# A nanobody against an ACT domain-containing protein

A leucine on a helix sits at the heart of this site on an ACT domain-containing protein from Sphingomonadales. All structures and binding effects described here come from computation, and none has been measured in a laboratory.

Target sequence, possibly one domain of the protein: MGRLASKGADRAEELTSFIVTVRDRDAIGSVALKLEALGIDVERVMKRTGVLGGRGPVRLLSKITALPGVKHAREERRYQLPPLHDSIPQ

Starting nanobody (VHH): EVQLVESGGGLVQPGGSLRLSCAASGFIFSKDDLAWYRQAPGKGRELVAGIDKDGDPVYADSVKGRFTISRDNAKNTLYLQMNSLRPEDTAVYYCAAIYITESPNIITEHWGQGTLVTVSS

Co-folded model of the target and the binder:
Amino acid sequence: MGRLASKGADRAEELTSFIVTVRDRDAIGSVALKLEALGIDVERVMKRTGVLGGRGPVRLLSKITALPGVKHAREERRYQLPPLHDSIPQ
Amino acid sequence: EVQLVESGGGLVQPGGSLRLSCAASGFIFSKDDLAWYRQAPGKGRELVAGIDKDGDPVYADSVKGRFTISRDNAKNTLYLQMNSLRPEDTAVYYCAAIYITESPNIITEHWGQGTLVTVSS
Repeated sequence: MGRLASKGADRAEELTSFIVTVRDRDAIGSVALKLEALGIDVERVMKRTGVLGGRGPVRLLSKITALPGVKHAREERRYQLPPLHDSIPQ
Repeated sequence: EVQLVESGGGLVQPGGSLRLSCAASGFIFSKDDLAWYRQAPGKGRELVAGIDKDGDPVYADSVKGRFTISRDNAKNTLYLQMNSLRPEDTAVYYCAAIYITESPNIITEHWGQGTLVTVSS
């Protein structure tokens, strides 16, 4: 089932969108700074829900997950199925 | 209106030191997360150091051990002490205040004009 073994290495430098959930909503600004110190471009901060959205290299996912104050981190678009609509609107 | 004014940049030899200051008006620093960013010619803007509202600092790997961020809430001023400067530290340095609103839920950054740091080799 694996796609291709080498795609992981090529993909490590690929830019992707991350969704990051913080442990403490009141510290979300501190987590945003830590993400930017790693080189993540933080684009969205959802203070009420404790969620950050950012963009950066896929290889940073493990480092993001290990940051103090991060509850969970994942790629945004990698789990989404392709659109099932036959017409491909533009 | 919020204004941030950076100062302390200049020309310095490798191995030298500079201290940058950022004074704010129309803005209360004590409630915000603060940061220094830099932009070298032909490159994107990057975080150098941040300090949250509780005074806890964070640094980019490239500057750890050489740069120290600090804040003086009584003077409404942010500082960056830069030691052991290298040619690759040459950039325009920007002070930023990170402001987060609940509606819209976006990060808002206020930026100064920047102060140029040149490290000649």

Numbering runs sequentially along each chain and follows no antibody scheme. The leucine is target L33, initially covered by binder V58 and I98. Along the same helix, binder D52 hydrogen-bonds to target S30, and binder Y37 to target E36. The binder's CDR3 loop reaches a neighboring patch formed by target V45, M46 and K47. The starting design is the current lead until a trial improves on it.

## Trial 1: V58->T

V58->T, in CDR2, is predicted to diminish binding. The valine rests against target L33, K34 and A37, whereas the variant cannot be placed reliably. Threonine trades a methyl for a hydroxyl, which may cost some nonpolar contact in this version of the binder. The edit is dropped.

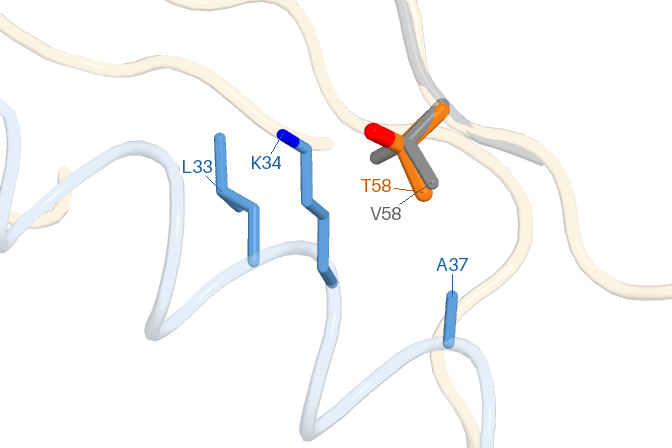
V58->T overlaid on the earlier pose, with the old side chain gray, the new one orange and target L33, K34 and A37 blue. Throughout, dashed lines are the polar contacts of just the one model drawn; the description keeps to bonds found in a majority of the models.

## Trial 2: D52->Q

The calculation disfavors D52->Q, so the aspartate stays. This CDR2 residue lies against target S30 and hydrogen-bonds to it, and with glutamine the docking becomes uncertain. A longer, neutral side chain may be unable to reproduce that close polar contact.

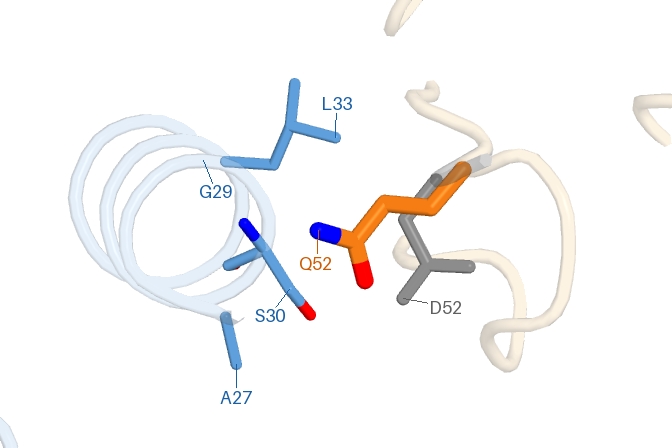
D52->Q overlaid on the earlier pose, beside target A27, G29, S30 and L33.

## Trial 3: N105->D + E109->H

With N105->D + E109->H, both in CDR3, the nanobody is predicted to bind better and becomes the current lead. D105 keeps the asparagine's contact with target M46 and adds a hydrogen bond to the backbone of target K47. H109 grazes target E36, where E109 has no lasting partner.

The pair puts a negative charge near basic target K47 and R48 and removes one near acidic E36. Either change could help, and their contributions cannot be separated.

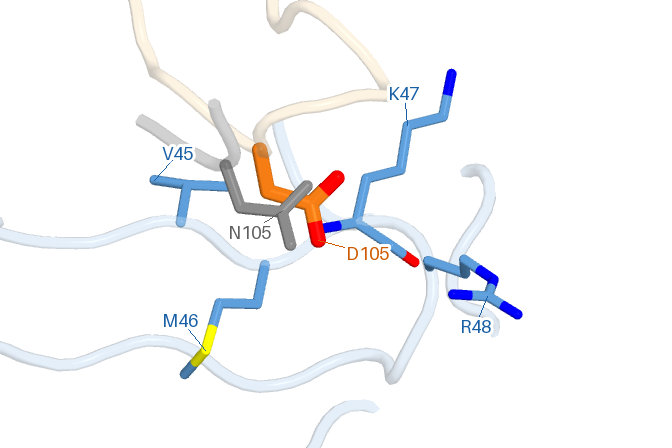
N105->D beside target V45, M46, K47 and R48.

## Trial 4: V58->D + D105->F + I106->L

V58->D + D105->F + I106->L is strongly disfavored by the calculation and is discarded. No dependable complex emerges. Aspartate at 58 would bring a charge against target L33, and phenylalanine at 105 cannot make the side-chain hydrogen bond to the target K47 backbone. Leucine is a milder change at 106, which only brushes target V45, but no single edit can be blamed.

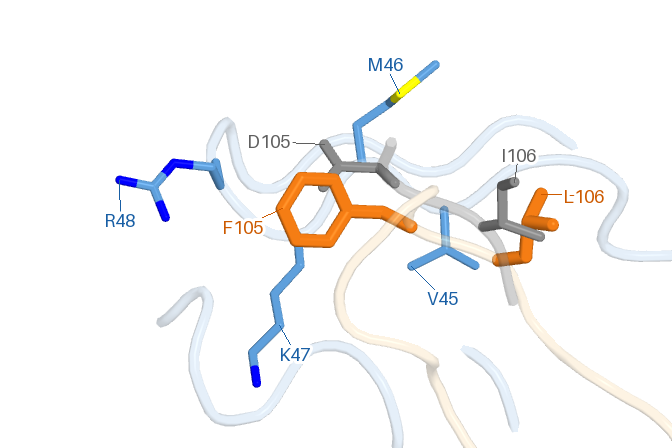
D105->F + I106->L beside target V45, M46, K47 and R48.

## Trial 5: G50->Y

G50->Y is predicted to diminish binding sharply and is not kept. This CDR2 glycine makes glancing contact with target L33, and the tyrosine variant finds no convincing placement. The absence of a side chain here probably leaves room for the target helix.

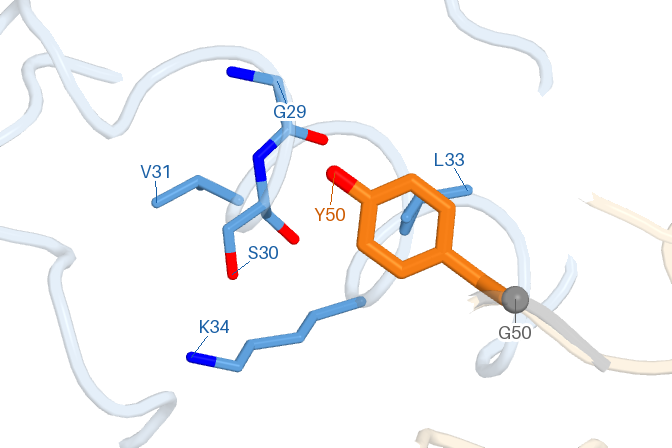
G50->Y overlaid on the earlier pose, near target G29, S30, L33 and K34.

## Trial 6: G50->F

The G50->F variant is also predicted to bind far worse, so glycine remains. The light touch on target L33 again gives way to an uncertain complex. Since phenylalanine lacks tyrosine's hydroxyl, the bulk of the ring is the likely shared problem.

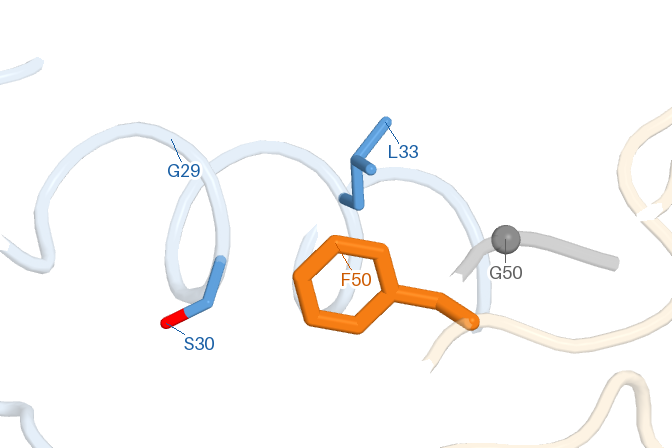
G50->F beside target G29, S30 and L33.

## Trial 7: I106->R

I106->R, in CDR3, is predicted to boost binding and joins the current lead. Both side chains only skim target V45, so the contacts do not explain the gain. A charged residue may simply suit a position that buries little against the target.

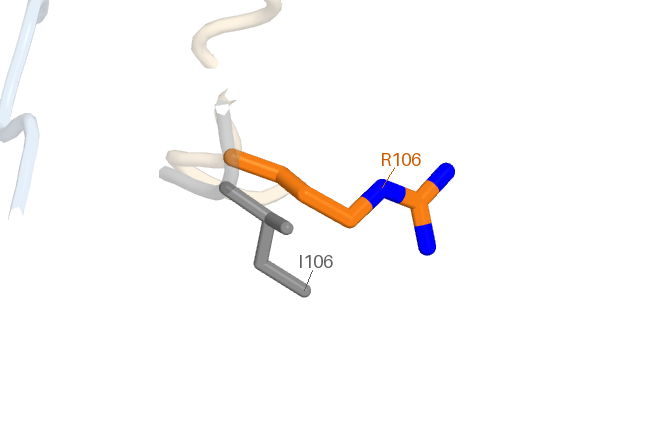
I106->R, with no target residue near enough to draw.

## Trial 8: Y99->I

The calculation favors Y99->I, and it is carried forward. Neither residue at this CDR3 position touches the target consistently. An effect on loop shape is conceivable, since branched isoleucine prefers an extended backbone, but the contacts offer no explanation.

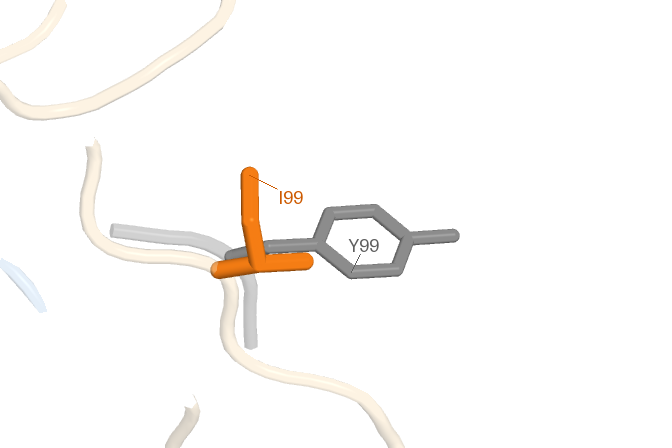
Y99->I, with no target residue in drawing range.

## Trial 9: A35->L + V58->I + D105->E

A large loss of binding is predicted for A35->L + V58->I + D105->E, and the current lead stands. Before the edits, A35 in CDR1 grazes target L33, V58 lies on the helix, and D105 bonds to the target K47 backbone. The variant has no trustworthy pose. All three side chains grow, so crowding or a misplaced carboxylate could be responsible.

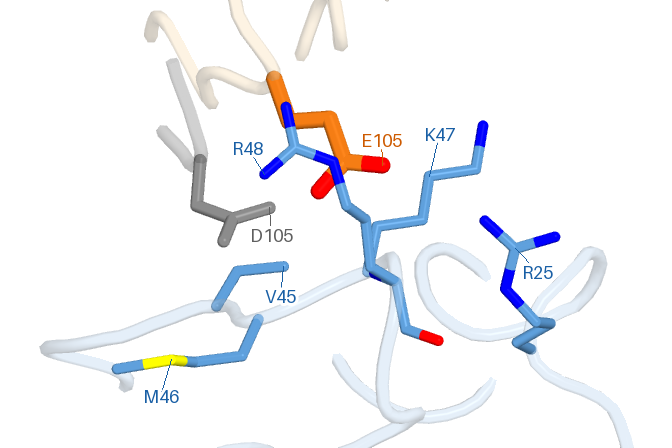
D105->E overlaid on the earlier pose, near target R25, M46, K47 and R48.

## Trial 10: D52->K + I100->L + D105->G

D52->K + I100->L + D105->G is heavily disfavored by the calculation and is set aside. The docking is unresolved, and each edit alters an established contact. Lysine reverses the charge beside target S30, leucine reshapes the side chain lying against target I28, V45 and K47, and glycine removes the one meeting target M46 and K47. Any of these might contribute.

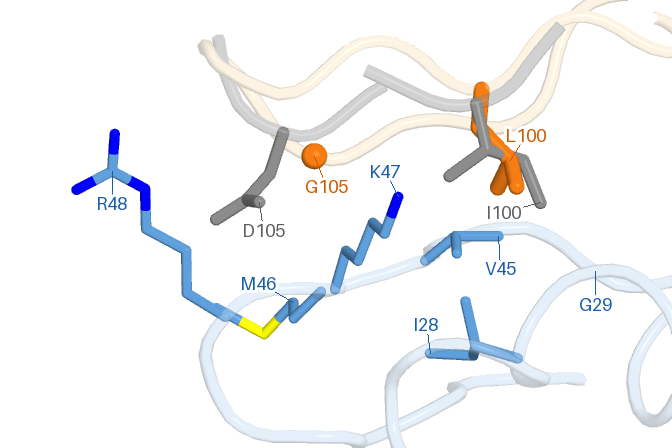
I100->L + D105->G near target I28, V45, M46, K47 and R48.

## Trial 11: D33->N + G55->S + V58->T

Together, D33->N + G55->S + V58->T are predicted to boost binding, and all three enter the current lead. Binder N33 in CDR1 stays against target G29, while position 55 in CDR2 remains without a stable partner. T58 retains target L33 and K34 but no longer covers A37.

Elsewhere, binder K53 loses its hydrogen bond to the target D26 backbone, binder I98 leaves target L33, and binder E102 loses a salt bridge with target R25. These contacts do not account for the gain. V58->T alone is disfavored in trial 1, so its effect may depend on the surrounding sequence, or its companions may outweigh it.

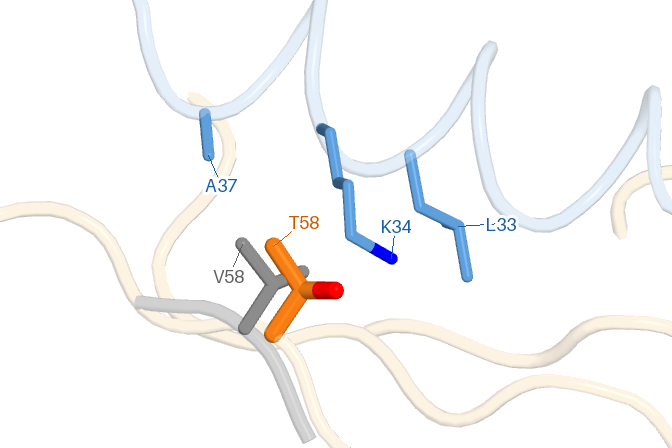
V58->T beside target L33, K34 and A37.

## Trial 12: N33->S + D52->I + H109->G

With N33->S + D52->I + H109->G, the design is predicted to bind much worse, and the edits are dropped. Its position on the target is uncertain. In the current lead, N33 meets target G29, while D52 and H109 hydrogen-bond to target S30 and E36 respectively. Isoleucine and glycine cannot supply those side-chain bonds, a plausible reason for the loss.

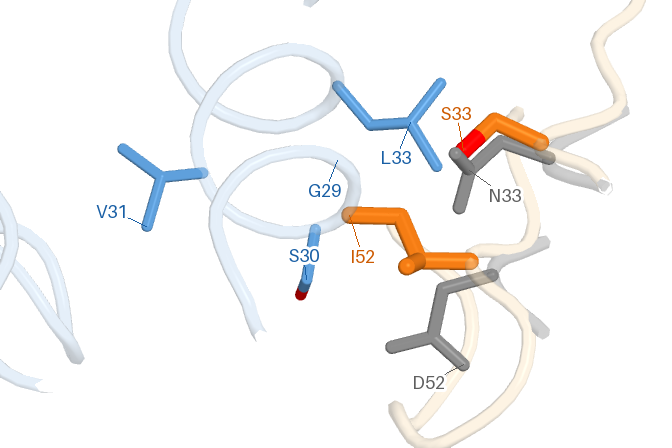
D52->I + N33->S overlaid on the earlier pose, near target G29, S30, V31 and L33.

## Trial 13: K53->Y + R106->V + I107->Q

The calculation strongly disfavors K53->Y + R106->V + I107->Q, leaving the current lead in place. In CDR2, tyrosine brushes target D26 much as lysine does. In CDR3, both the faint contact of position 106 and the firmer one of 107 with target V45 disappear. Polar glutamine may be a poor partner for that valine, though the trial does not isolate it.

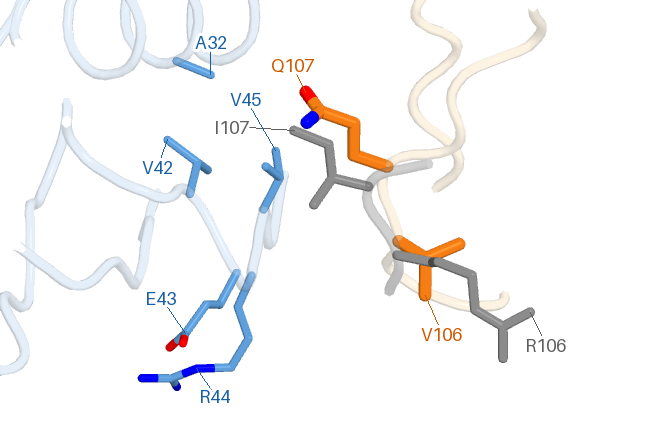
I107->Q + R106->V near target A32, V42, E43, R44 and V45.

## Trial 14: K31->S + P104->I

K31->S + P104->I is predicted to diminish binding and is not adopted. Neither position, in CDR1 and CDR3 respectively, holds a target contact before or after. Binder N33 gains target L33 and binder I107 gains target V42, while binder I100 loses target I28. Removing proline's backbone constraint may shift CDR3, but the cause remains unclear.

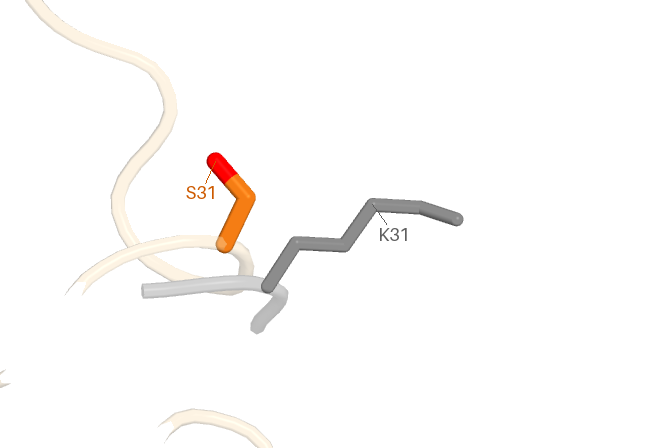
K31->S, with no target residue close enough to show.

## Trial 15: D32->Y

D32->Y leaves predicted binding about the same, and the aspartate is retained. Neither side chain at this CDR1 position engages the target steadily. Binder N33 and I98 pick up target L33, while N33 leaves target G29, binder I100 leaves target I28, and binder H109 loses its bond to target E36. These shifts may roughly cancel.

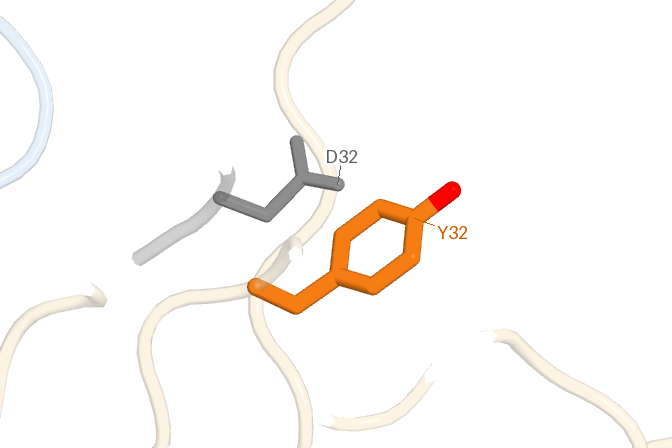
D32->Y, with no target residue near enough to appear.

## Trial 16: T108->I

The calculation is essentially indifferent to T108->I, so the current lead is unchanged. This CDR3 position has no persistent target contact with either residue, which may be why a more hydrophobic side chain adds nothing.

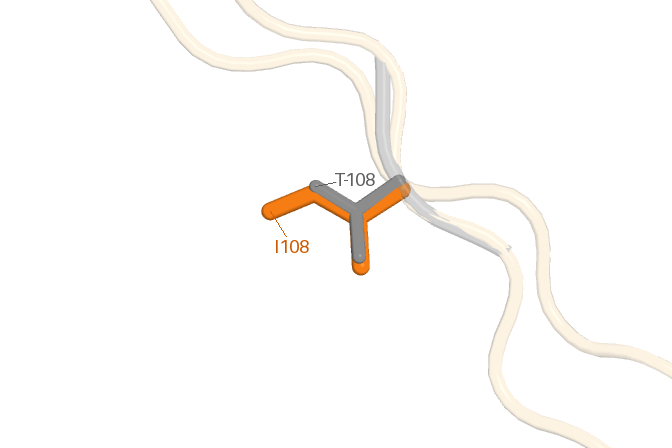
T108->I, with no target residue within drawing distance.

## The final design

The overall best is the design from trial 11, which carries D33->N + G55->S + V58->T + Y99->I + N105->D + I106->R + E109->H. It is predicted to bind far better than the start, and its interface is modelled with confidence.

Final sequence: EVQLVESGGGLVQPGGSLRLSCAASGFIFSKDNLAWYRQAPGKGRELVAGIDKDSDPTYADSVKGRFTISRDNAKNTLYLQMNSLRPEDTAVYYCAAIIITESPDRITHHWGQGTLVTVSS

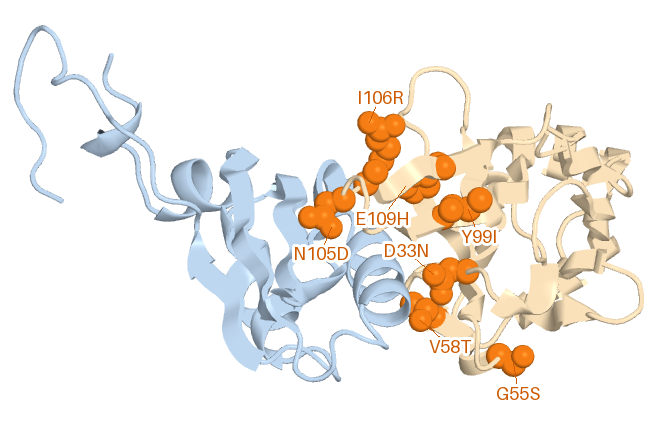
The whole final complex, with the target pale blue, the binder pale orange and side chains that differ from the start as orange spheres.

## What this target wants from a binder

Along the target helix, the predictions favor compact side chains and well-placed polar groups. Binder D52 hydrogen-bonds to target S30, binder N33 lies against target G29, and binder T58 covers target L33 and K34, with glycine at 50 apparently leaving space. Target E36 takes hydrogen bonds from binder H109 and Y37, while binder L47 rests on target E36 and A37. Framework residues Y37 and L47 are untested by any edit.

On the neighboring patch, the predictions favor branched hydrophobic residues alongside acidic ones. Binder I100 meets target I28, V45 and K47, and binder I107 also covers V45. Binder D105 lies on target M46 and forms a salt bridge with target R48, while binder E102 sits against target K47 and R48. Isoleucine at binder position 99 and arginine at 106 are each favored despite little or no direct contact.

The clearest things to avoid in the binder, by these predictions, are aromatic rings at 50 and glutamine at 52. Combinations that replace D52, D105 or I107 are also disfavored, although the cost of each edit within them is unknown.